# Shaping a minibinder against ribosomal protein eS17

A leucine at the end of a helix, flanked by charged and polar neighbours, marked the binding site on archaeal eS17, a protein of the small ribosomal subunit.

Target sequence: MGKVRPENVKKVARELIKLNPEKFNNDFQNNKEMVNALTHTSSVKLRNRIAGYITSLLSTSSSEEEEEESEEGEVKEQS

Starting minibinder, 82 residues: SFDELLRAFGAASVSQREEVADRAIAYMRRTGDLVEASKLTSNLVLVFNFQDASPEEEREAGRLLDRVIALYWEIKERAANQ

Co-folded model of the target and the binder:
Amino acid sequence: MGKVRPENVKKVARELIKLNPEKFNNDFQNNKEMVNALTHTSSVKLRNRIAGYITSLLSTSSSEEEEEESEEGEVKEQS
Amino acid sequence: SFDELLRAFGAASVSQREEVADRAIAYMRRTGDLVEASKLTSNLVLVFNFQDASPEEEREAGRLLDRVIALYWEIKERAANQ
């Protein structure tokens, strides 16, 4: 396994949500447990990053049901 | 055998991706278990997205994942109809 790139983390997070939309919600601890249950990797940091991005997507999507790609996550930092 | 599949996914080289996907599909068809299918499919998504791969190899991985995902949805739909 090579470097962990942010775009790969985002892609995996979106794919996991697509496969099991009922298993993920706006609670980081739940999403972390689901990623742990669904995947096998030695990197706790990777699993936490994936779970964190899932949580971010589901928390912001609850108020707007639009396709908000890449730029939405960075709005929090630039605003 | 399930644990062996998971270990094979983590150890698989790019050249072994088709064999790994075929083994996952065979296992999923044999067992029909939604929980195991969900874990296998999710793990392949992880593995195939974090390997160093050429554009051609990424395209091949996408085709393999599509086959696994299609079977996953068949299993999930069958479970929902019970």

That leucine, target Leu19, lay against Thr41 of binder helix 3 and Ile69 and Tyr72 of helix 4. All structures and effects on binding were a model's predictions, not measurements. Each step altered the template, meaning the best design so far.

## 1. Lys76Phe

Owing to Lys76Phe, the predicted complex weakened sharply. On helix 4, the lysine had hydrogen-bonded to the backbone of target Leu19 and formed a salt bridge with Glu22. A phenyl ring can do neither, which may explain why no reliable pose emerged.

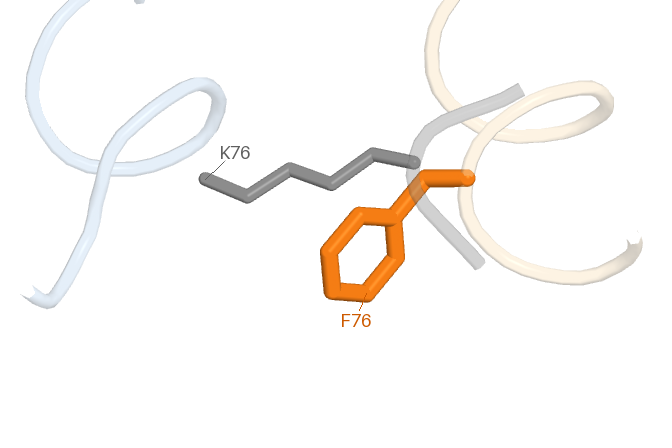
Lys76Phe, with the old binder overlaid on the new pose, the old side chain gray and the new orange; target residues, blue elsewhere, are too distant to appear. Dashes in these pictures mark polar contacts in a single prediction; the text follows the consensus of the predictions, so the two can differ.

## 2. Asn49Leu

For Asn49Leu, the computed call was no real difference. This helix 3 residue bonded to target Asn8 through its backbone, so leucine kept that bond while packing against Lys11 as well as Val12. Binder Asp52 also gained a salt bridge to target Arg5, yet the template stood.

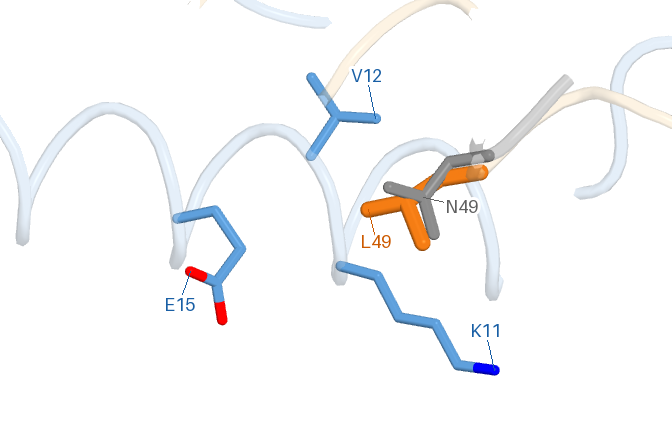
Asn49Leu beside target Lys11, Val12 and Glu15.

## 3. Phe50Met/Lys76Gln

With Phe50Met/Lys76Gln, recognition of the target was expected to continue about unaltered, and the template stayed. On helix 3, methionine covered the same largely hydrophobic patch as phenylalanine: target Val4, Asn8, Val9, Val12 and Leu46. Glutamine lost the lysine's bonds and only grazed target Leu19. One change may have offset the other.

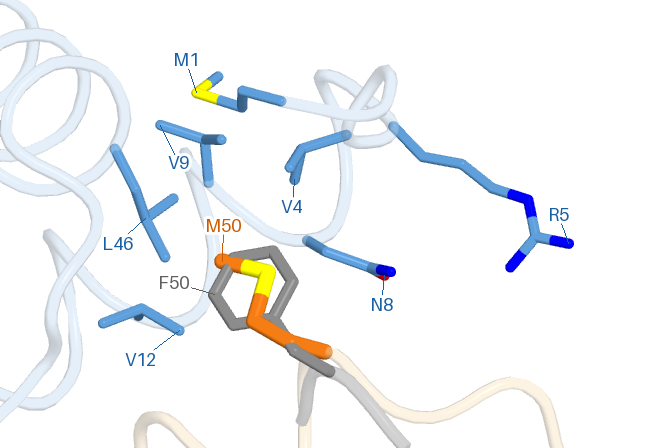
Phe50Met among target Val4, Asn8, Val9, Val12 and Leu46.

## 4. Ser38Asp/Lys39Arg

The modelled interface after Ser38Asp/Lys39Arg was plausibly as stable as before. On helix 3, aspartate kept the hydrogen bond to target Asn20 and added a salt bridge to Lys23, while arginine leaned more fully on target Leu38. The cost of stripping water from charges may have cancelled any gain. Neither change was kept.

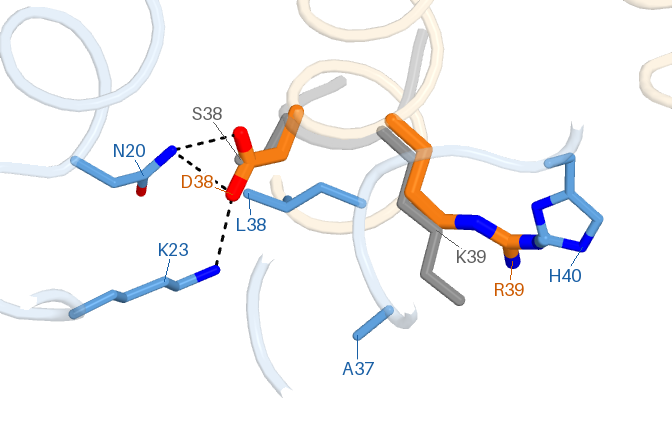
Ser38Asp/Lys39Arg near target Asn20, Lys23 and Leu38.

## 5. Ser42Leu/Asn43Gln

Relative to the template, Ser42Leu/Asn43Gln was predicted to bind worse, with no dependable pose. In helix 3, serine had rested against target Leu38 and asparagine had bonded to the backbone of target His40. Larger side chains may have crowded this close approach, though neither was tested alone.

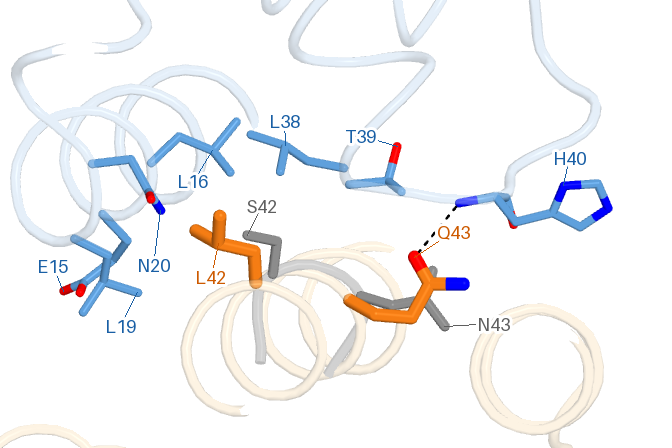
Ser42Leu/Asn43Gln with target Leu19, Leu38, Thr39 and His40.

## 6. Phe50Thr

Owing to Phe50Thr, the modelled complex strengthened, and this design became the template. Phenylalanine had spread across the patch around target Val9 and Val12, whereas threonine met only Val4. The contacts did not explain the gain; perhaps the rigid ring had fitted awkwardly.

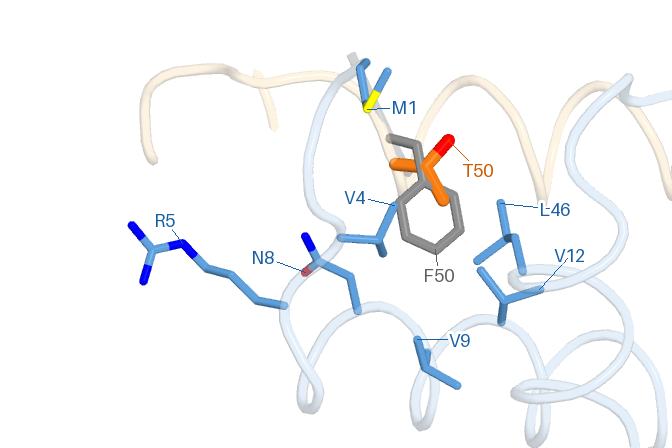
Phe50Thr facing target Val4, Asn8, Val9 and Val12.

## 7. Lys76Asn

For Lys76Asn, the computed call was far worse. Asparagine held no lasting contact with the target, and binder Tyr72 lost its hydrogen bond to target Asn20, although binder Ser42 gained one. The short, neutral amide presumably could not replace lysine's reach to target Leu19 and Glu22.

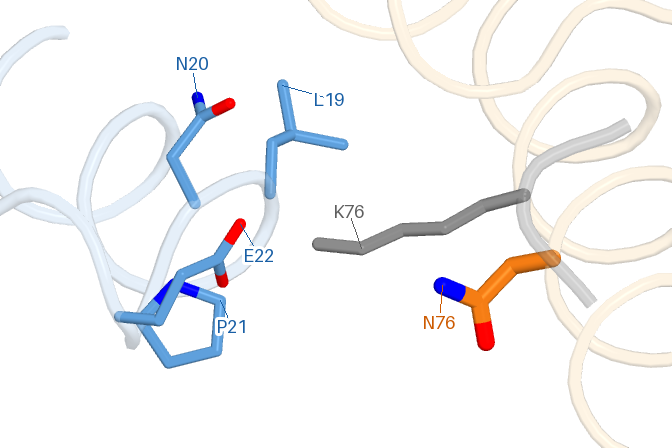
Lys76Asn beside target Leu19, Asn20, Pro21 and Glu22.

## 8. Tyr72Asn/Lys76Ala

With Tyr72Asn/Lys76Ala, recognition was expected to deteriorate severely. Tyrosine had packed against target Leu19 and hydrogen-bonded to its backbone and to Asn20. Shortening it along with the lysine probably removed much of helix 4's grip, and the binder could not be placed reliably.

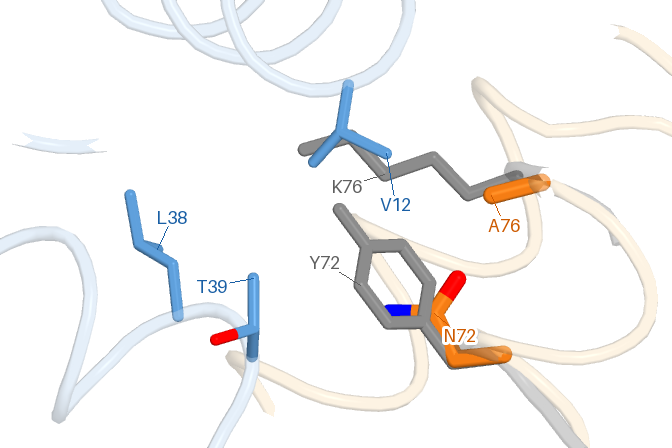
Tyr72Asn/Lys76Ala, with the old binder overlaid on the new pose, near target Val12, Leu38 and Thr39.

## 9. Thr50Met/Tyr72Trp

The modelled interface after Thr50Met/Tyr72Trp was plausibly much less stable. Methionine refilled the patch around target Val12. Tryptophan still touched target Leu19 but made neither of tyrosine's hydrogen bonds, and binder Ser38 and Lys76 lost theirs too. The broken polar network seemed the likelier cause, though this step could not separate the changes.

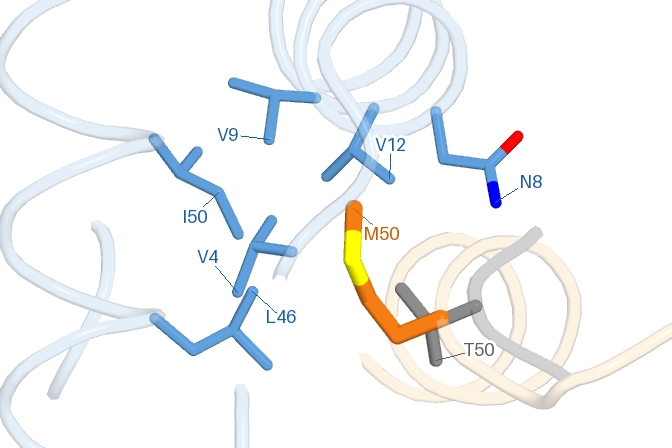
Thr50Met among target Val4, Val9, Val12, Leu46 and Ile50.

## 10. Ile69Lys/Trp73Phe

Relative to the template, Ile69Lys/Trp73Phe was predicted to bind better, and both helix 4 changes were carried forward. Lysine, a hydrocarbon stalk with a charged tip, preserved isoleucine's contact with target Leu19 and added a salt bridge to Glu15. Phenylalanine settled against Leu19, which tryptophan had only brushed. Either change could have supplied the gain.

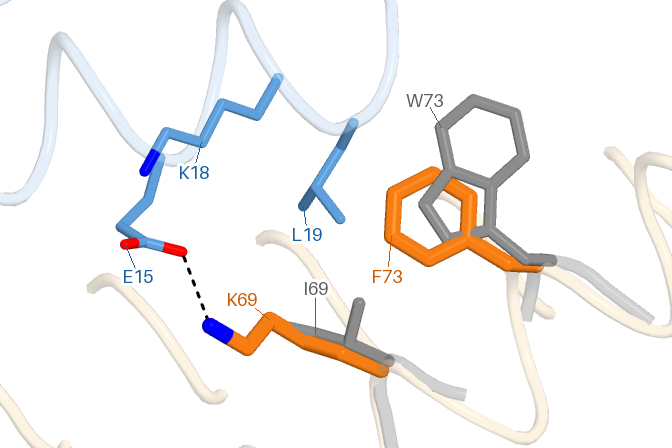
Ile69Lys/Trp73Phe with target Glu15, Lys18 and Leu19.

## 11. Thr41Arg

Owing to Thr41Arg, the predicted complex weakened greatly and its arrangement became uncertain. Threonine had sat against target Leu19, where there was probably little room for a long, charged side chain.

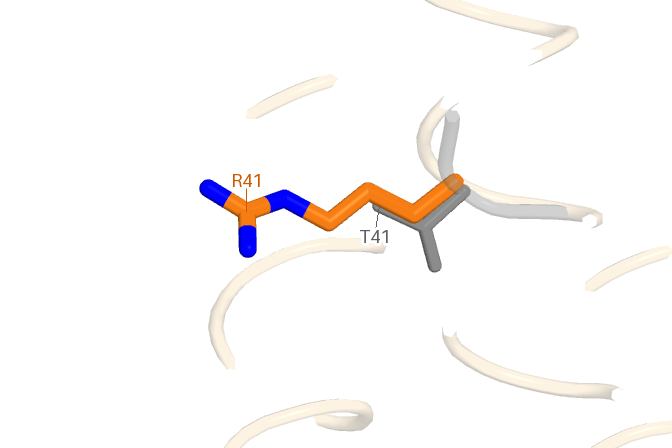
Thr41Arg, with the old binder overlaid on the new pose and no target residue near enough to draw.

## 12. Thr50Met

For Thr50Met, the computed call was about the same, so threonine stayed. Methionine traded target Val4 for Asn8, Val9, Val12 and Leu46, covering more surface without evident benefit. Its neutrality here pointed to Tyr72Trp as the harmful change in step 9.

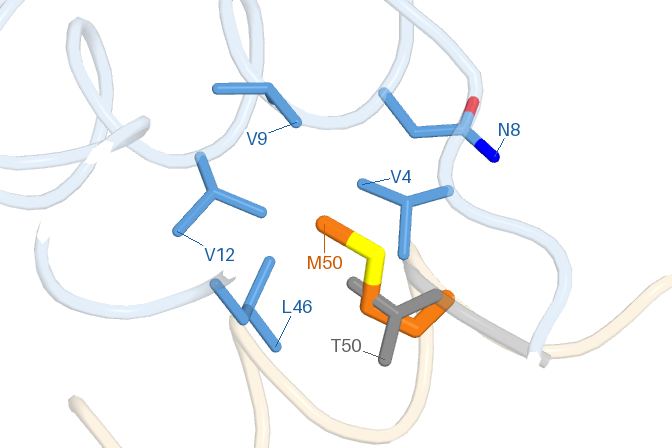
Thr50Met beside target Val4, Asn8, Val9, Val12 and Leu46.

## 13. Leu6Ile/Leu46Lys

With Leu6Ile/Leu46Lys, recognition was expected to deteriorate steeply, and no trustworthy pose was found. Binder Leu6, on helix 1, had touched target His40, while binder Leu46, on helix 3, had nestled among target Thr39, Thr41 and Leu46. Burying a charge there was a plausible cause, but was not tested separately.

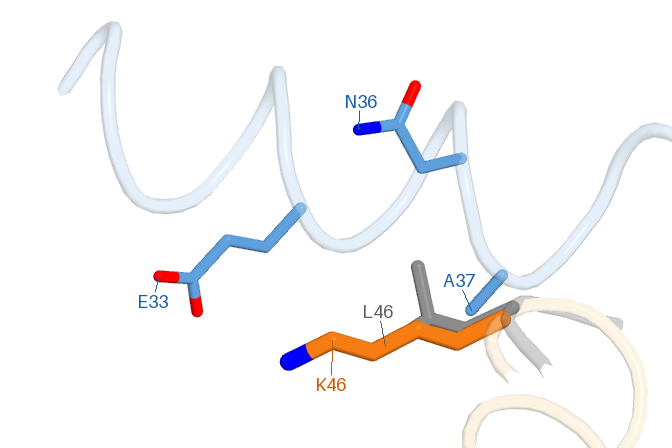
Leu46Lys, with the old binder overlaid on the new pose, near target Glu33, Asn36 and Ala37.

## 14. Leu6Gln/Lys39Asp

The modelled interface after Leu6Gln/Lys39Asp was plausibly less stable. Glutamine still met target His40, and aspartate lay against target Leu38, which lysine had skimmed. Binder Asn43 lost a hydrogen bond to that leucine's backbone. This loss, or poorer packing by polar groups, may have been responsible.

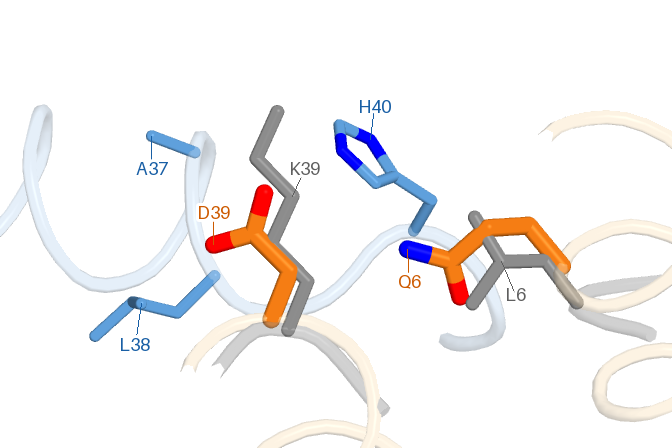
Leu6Gln/Lys39Asp with target Ala37, Leu38 and His40.

## 15. Tyr72Gln

Relative to the template, Tyr72Gln was predicted to bind worse. Glutamine scarcely reached target Leu19 and lacked tyrosine's hydrogen bonds. Binder Phe73 lost its packing and Lys76 its hydrogen bond at Leu19, while target Asn20 switched from binder Ser38 to Ser42. Tyrosine thus seemed to hold its neighbours in position.

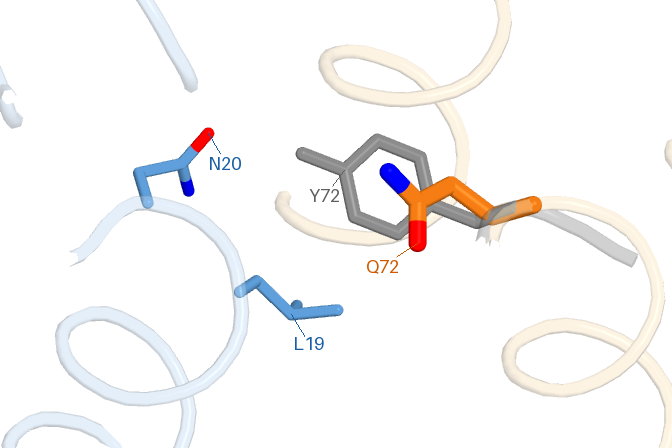
Tyr72Gln beside target Leu19 and Asn20.

## 16. Phe9Ile/Asn43Ser

Owing to Phe9Ile/Asn43Ser, the predicted complex strengthened, and both changes entered the template. Serine kept the hydrogen bond to the backbone of target His40 but shed asparagine's other contacts, from Leu38 to His40. Binder position 9, on helix 1, had no persistent target contact before or after. The contacts left the gain unexplained.

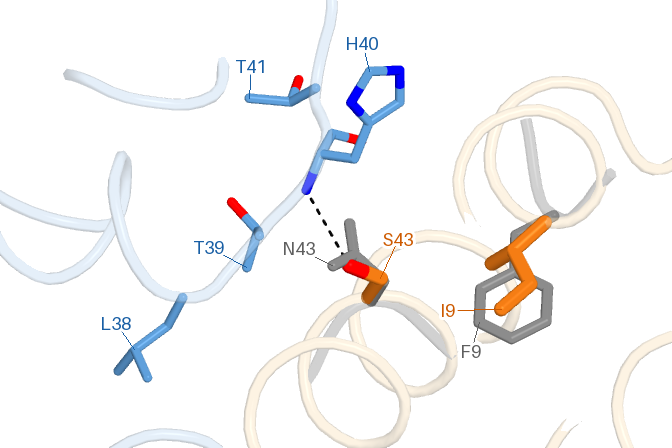
Phe9Ile/Asn43Ser with target Leu38, Thr39, His40 and Thr41.

## 17. Tyr72Arg/Lys76Leu

For Tyr72Arg/Lys76Leu, the computed call was far worse. Arginine retained the packing and backbone bond at target Leu19 but missed Asn20, as did binder Ser38. Leucine replaced neither of lysine's bonds. Losing these polar links probably mattered, though each change's share was unclear.

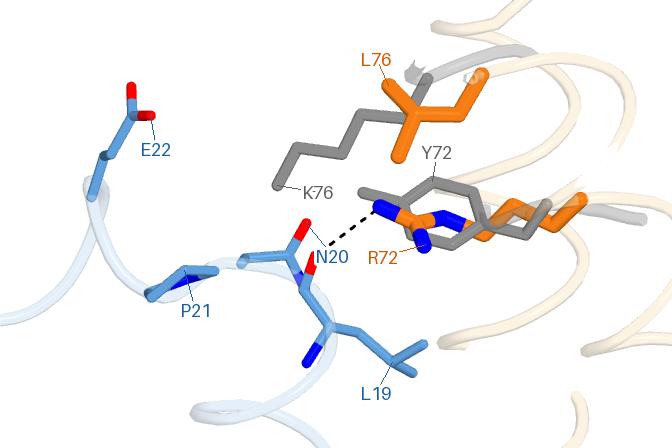
Tyr72Arg/Lys76Leu near target Leu19, Asn20, Pro21 and Glu22.

## What the target wants

The best design came from step 16. It carried Phe9Ile/Asn43Ser/Phe50Thr/Ile69Lys/Trp73Phe and was predicted to bind far better than the start, with a confidently modelled interface.

Final sequence: SFDELLRAIGAASVSQREEVADRAIAYMRRTGDLVEASKLTSSLVLVFNTQDASPEEEREAGRLLDRVKALYFEIKERAANQ

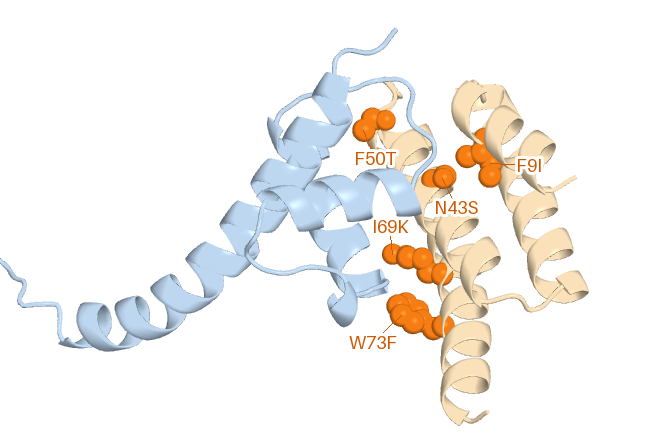
The final complex, target pale blue and binder pale orange, with side chains that differ from the start as orange spheres.

The predictions favored surrounding target Leu19 with nonpolar surface and bonding to its polar surroundings. On the binder, that meant compact Thr41, the ring and hydroxyl of Tyr72, and long, positive Lys76 facing target Glu22. Binder Lys69, facing target Glu15, and Phe73 were favored as a pair.

Along binder helix 3, the preferred design had a hydrogen-bonding residue at 38, small residues at 42 and 43, and hydrophobic leucine at 46. At 50, threonine outranked phenylalanine and methionine did about as well as threonine, so wider contact alone earned nothing.

The predictions argued against replacing binder Tyr72, placing arginine at 41, or removing the charge at 76, which was tolerated only as glutamine alongside Phe50Met. On the evidence of paired changes only, they also disfavored bulk at 42 and 43, a charge at 46, and glutamine at 6 with aspartate at 39.